User: The target is a class I SAM-dependent methyltransferase from Rhizobium rhizogenes: MSTEHWPRIEGILTNIENSAGNYLEIGPGNGYSIKYMAENKFSAGQCYGIDLSQEMINCCIPKTIDLKNVHLETADFCDWEPPKNTYFDLIFSMEVFYYFKNMGEAINKAASLLSDGGELVVMVDFFLENPVSHSWPEQMGLSLALWSKDQYADSFIKSGLSDVSQVLISGGQLEDGLTLCTRGRRLLR

The starting minibinder is: SEDGKSETEIRIAVLQYMFMARDHAAENGISPEELKDLFSEVKSLVKKGRPYEALELLQRFLER

All structures and outcomes here are computed predictions, with no binding measurements behind them.

Binder E9, in helix 1, rests against target L52. How does E9I stack up against the starting design?

Model: Ahead of it in predicted binding, so it becomes the incumbent. I9 touches target L52 and S53, and a hydrophobic side chain probably suits that leucine better than a carboxylate does.

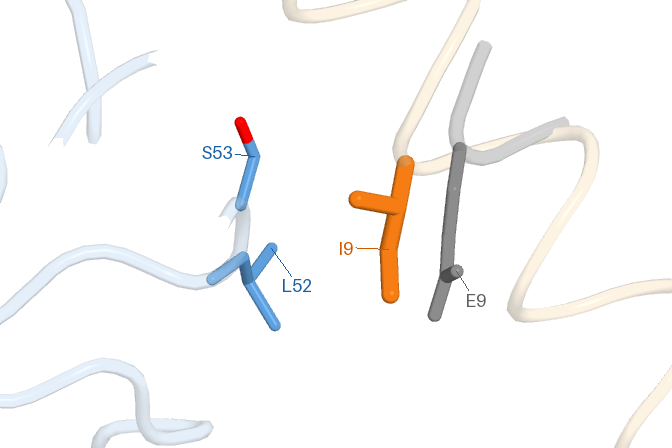
E9I beside target L52 and S53, with the old side chain gray, the new one orange and target residues blue. Here and below, any dashes link polar atoms that lie close in one sampled model; the text counts only contacts that most of the models share.

User: Should I expect I9D with F19M to boost binding? I9 meets target L52 and S53, while F19, further along helix 1, meets target W136.

Model: No, expect a decline, so the incumbent stays. No reliable bound arrangement emerges. Returning a charge beside L52 or removing the aromatic ring could each be responsible.

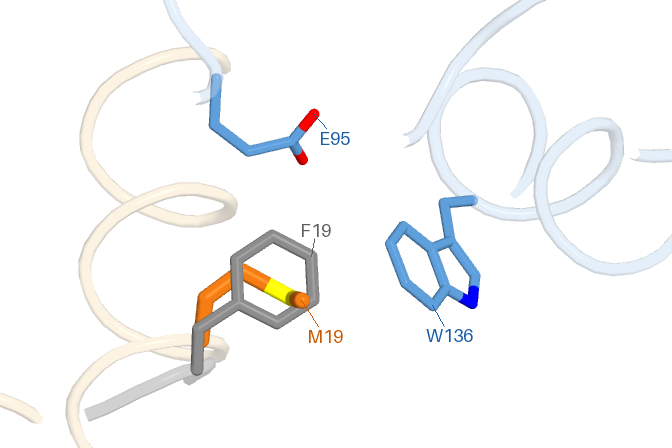
F19M with target E95 and W136.

User: In helix 1, R11 hydrogen-bonds to the target's M140 backbone and touches its L142, V14 contacts M140, and D23 grazes H5. Say what R11W, V14F and D23Y do to the interaction.

Model: They loosen the predicted interaction greatly and are dropped. The binder has no dependable placement, perhaps because three bulky rings crowd the interface or arginine's hydrogen bond is missed.

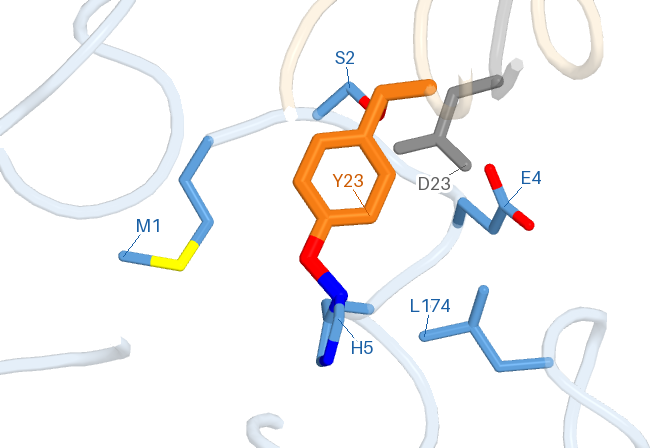
D23Y with target M1, S2, E4, H5 and L174.

User: Also in helix 1, Q16 lies against target M56, and D23 skims target H5. Choose one label for Q16L with D23E: beneficial, detrimental, or neutral.

Model: Strongly detrimental in the prediction, so neither is kept. The complex is too uncertain for contacts to explain the loss.

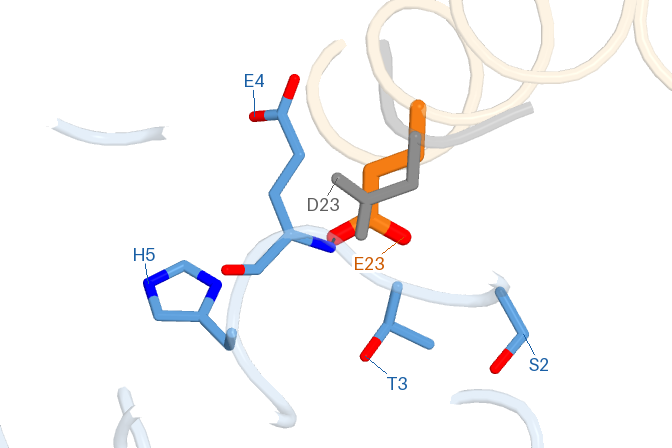
D23E with target S2, T3, E4 and H5.

User: What do R11Y, Y17K and R22K do to the strength of the complex? On helix 1, R11 holds target M140 and L142, Y17 contacts target M56, and R22 sits near the like-charged target R8.

Model: They weaken the modelled complex greatly, and the incumbent stands. With no trustworthy arrangement the cause is unclear, though the mutant gives up R11 while leaving position 22 positive.

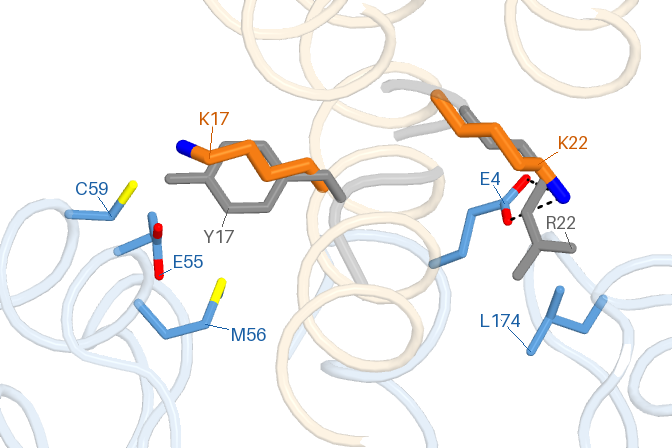
R22K and Y17K with target E4, E55, M56, C59 and L174.

User: L15, midway along helix 1, touches target M140, and R22 remains near target R8. How does L15H with R22E stack up against the incumbent?

Model: Ahead of it in predicted binding, and both carry forward. H15 hydrogen-bonds to target Y99 and nestles among Y99, W136 and M140, while E22 meets target L174. Binder Q16 now leans on Y99 and hydrogen-bonds to it and the target's E95 backbone. Histidine plausibly offers both a ring and a polar partner, and glutamate may relieve charge repulsion, but their contributions cannot be separated.

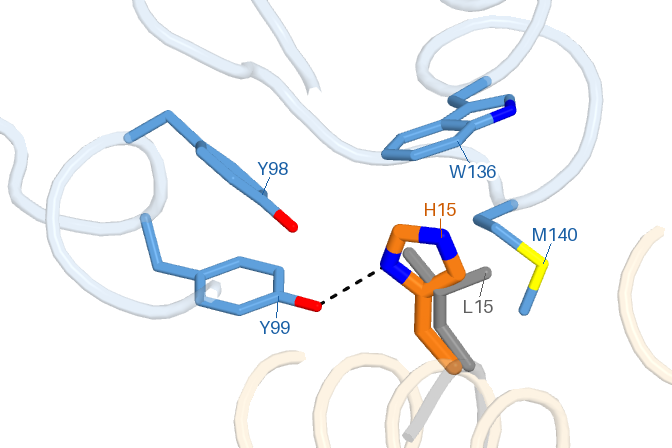
L15H with target Y98, Y99, W136 and M140.

User: Should I expect R11E with Y17F to boost binding? R11 still holds target M140 and L142; Y17 hydrogen-bonds to the target's E55 backbone and touches its M56 and C59.

Model: No, expect a steep decline, so both are discarded. E11 only brushes L142, while F17 lies against E55, M56 and C59. Both backbone hydrogen bonds vanish, as neither replacement side chain is a donor, which may explain the drop. Binder F19 and D23 also lose contacts with target H5.

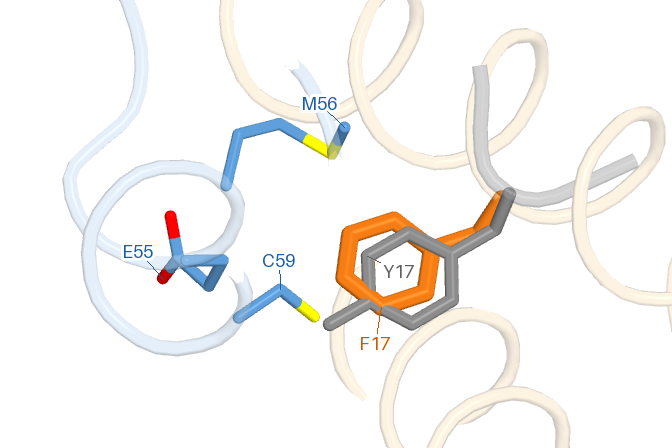
Y17F with target E55, M56 and C59.

User: In helix 1, I12 contacts target Y99 and L142, and E27 grazes target M1 and S2. In helix 2, K47 just reaches target E138. Say what I12F, E27W and K47R do to the interaction.

Model: They loosen it greatly in the prediction and are not kept. F12 adds target L52 to its partners, W27 skims target Y32, and R47 has no lasting partner. Binder Q59 loses a hydrogen bond to target E55. The larger rings might shift the binder, but the contacts identify no single cause.

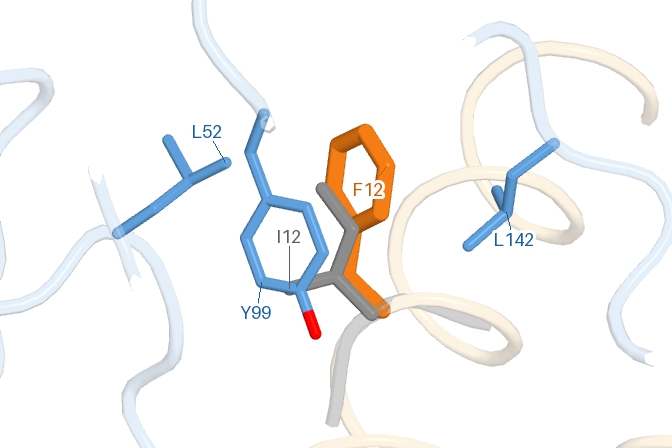
I12F with target L52, Y99 and L142.

User: V14 brushes target M140, F19 sits against target H5, E95 and W136, and L35 in helix 2 grazes target L174. Is the V14A, F19V, L35I mutant beneficial, detrimental, or neutral?

Model: Detrimental to computed binding, so the incumbent remains. A14 still brushes M140, I35 makes no stable contact, and V19 retains only H5. Binder Q16 and D23 lose their hydrogen bonds to the target, suggesting that valine may be too small to keep this stretch seated.

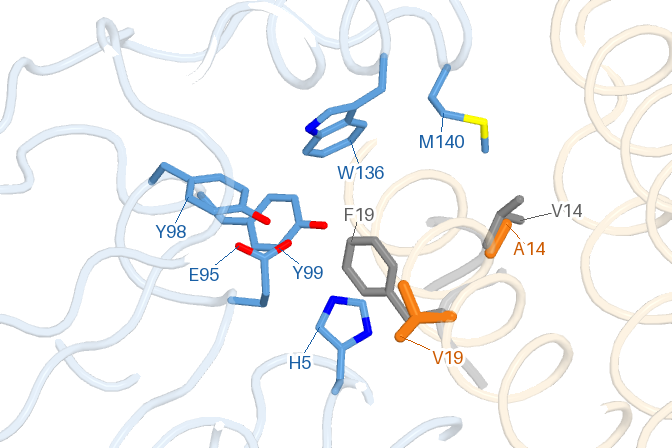
F19V and V14A with target H5, E95, Y98, Y99, W136 and M140.

User: What does F19N with P32T do to the strength of the complex? F19 spans target H5, E95 and W136; P32, in helix 2, has no regular partner.

Model: It weakens the predicted complex and is set aside. N19 only grazes H5 and E95, T32 stays unengaged, and binder Q16 again loses its hydrogen bonds. A small amide probably cannot replace the ring's broad surface.

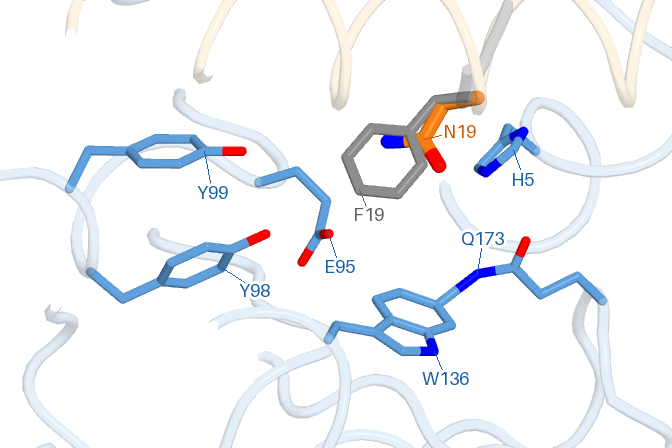
F19N with target H5, E95, Y98, Y99, W136 and Q173.

User: In helix 2, V42 has no consistent target contact and K43 touches target Q139. How does V42A with K43I compare with the incumbent?

Model: It comes out ahead in modelled binding and takes over. A42 stays off the target, I43 keeps Q139, and binder K47 gains a salt bridge with target E138. The pair may let helix 2 settle where those opposite charges meet.

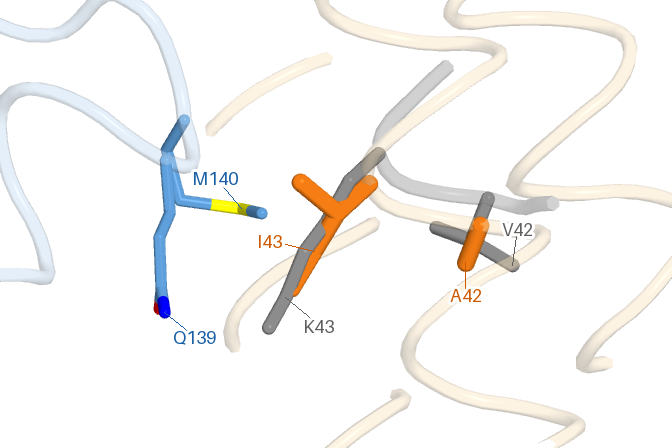
K43I and V42A with target Q139 and M140.

User: Should I expect F19V with L55N to boost binding? F19 contacts target H5, E95 and W136, and L55 in helix 3 rests on target E55.

Model: No, expect a decline, and neither carries forward. N55 hydrogen-bonds to E55, but V19 again keeps only H5, and the binder's K47 salt bridge disappears. The new bond apparently cannot offset the losses.

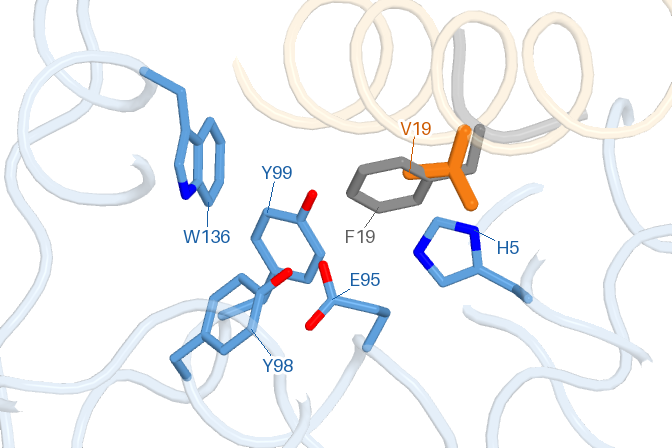
F19V with target H5, E95, Y98, Y99 and W136.

User: R11 holds target M140 and L142, Y17 touches target M56, and K47 pairs with target E138. Say what R11M, Y17L and K47N do to the interaction.

Model: They loosen the computed interaction greatly, leaving the incumbent in place. M11 keeps L142 and L17 keeps M56, but N47 merely brushes target Q139. Losing both the M140 backbone hydrogen bond and the salt bridge is the likely cost.

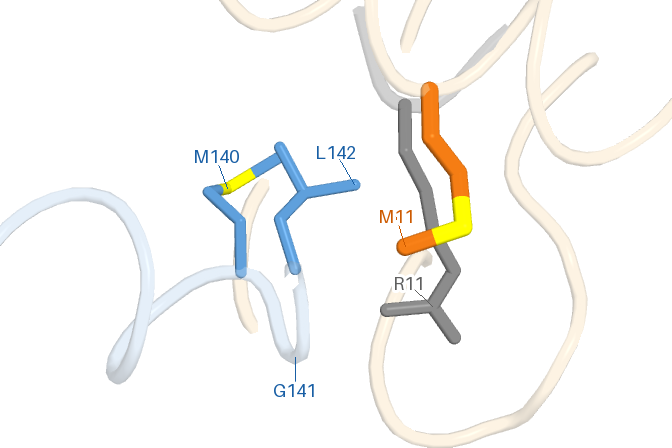
R11M with target M140, G141 and L142.

User: In helix 1, Y17 meets target M56, and M20 meets target N30, M56 and C59. Q59, in helix 3, now lacks a steady partner. Choose one label for Y17A, M20L and Q59L together: beneficial, detrimental, or neutral.

Model: Beneficial, by prediction, making this the incumbent. A17 hardly reaches M56, L20 fits against target G29, N30 and C59, and L59 meets target E55. The leucines may improve the fit, though no mutation is isolated. Y17 looks dispensable here, which points toward R11 in the mutants that changed both.

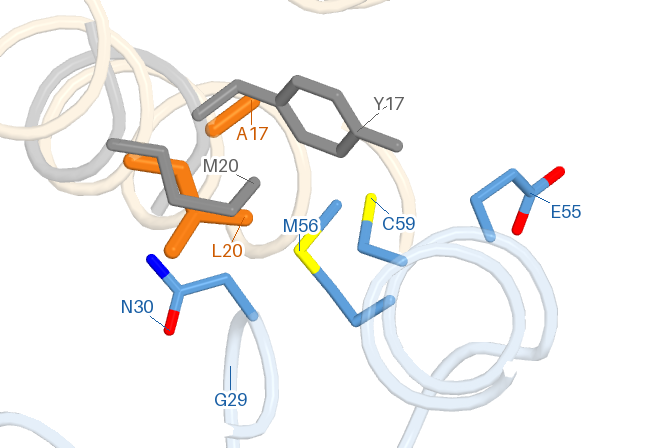
M20L and Y17A with target G29, N30, E55, M56 and C59.

User: E22 grazes target H5, D23 touches H5 and hydrogen-bonds to its backbone, and K47 pairs with target E138. What do E22Q, D23Y and K47R do to the strength of the complex?

Model: They weaken it in the model and are dropped. R47 preserves the salt bridge, Q22 skims target G172, Q173 and L174, and Y23 moves onto target W6, P7 and R8. The H5 hydrogen bond goes, as do those of binder Q16, which probably outweighs the new packing.

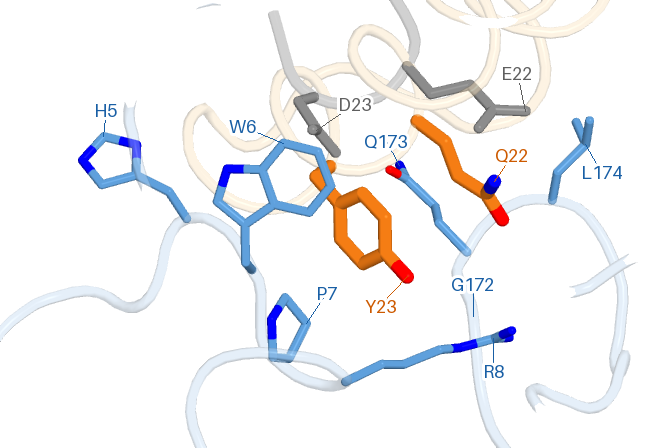
D23Y and E22Q with target H5, W6, P7, R8, G172, Q173 and L174.

User: Neither P32 in helix 2 nor R64 at the binder's tail consistently touches the target. How does P32D with R64Q stack up against the incumbent?

Model: Roughly level in predicted binding, so the incumbent stays. D32 reaches target L174 and Q64 remains free. A carboxylate against leucine probably adds little.

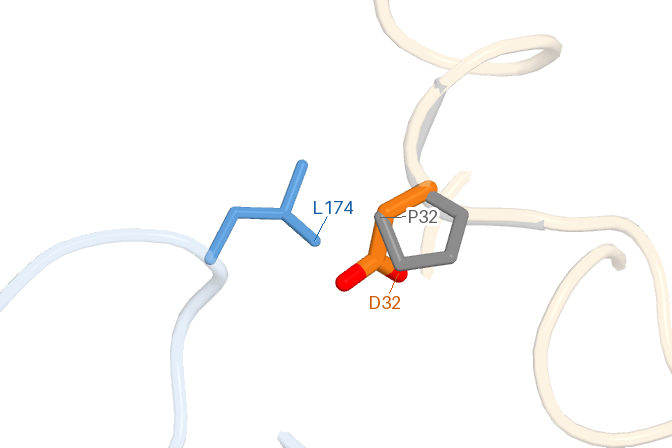
P32D with target L174.

User: Which design is best overall?

Model: The one carrying E9I, L15H, Y17A, M20L, R22E, V42A, K43I and Q59L. It has a confidently modelled interface and is predicted to bind far better than the start: SEDGKSETIIRIAVHQAMFLAEDHAAENGISPEELKDLFSEAISLVKKGRPYEALELLLRFLER

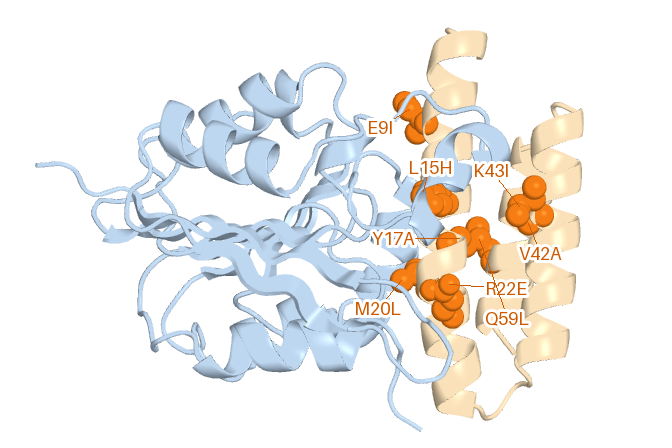
The final complex, with the target pale blue, the binder pale orange and side chains that differ from the start as orange spheres.

User: What does this target want from a binder?

Model: The predictions favor an interface carried by helix 1, with hydrophobic side chains at 9 against target L52, at 12 against target Y99 and L142, at 18 against target M140, and at 20 near target C59. Position 19 appears to need a broad ring spanning target H5, E95 and W136.

Between these, they favor hydrogen bonds: binder H15 and Q16 to target Y99, and binder R11, Q16 and D23 to the target backbone at M140, E95 and H5, respectively. The other helices add a positive charge at 47 for target E138, and aliphatic side chains at 43 and 46 by target Q139 and M140, and at 55 and 59 by target E55.

They disfavor replacing R11 or D23, shrinking F19, placing an acid at 9, or adding bulky aromatics along helix 1. Only E9I is assessed alone, so the other preferences are inferences from combined mutations and modelled contacts.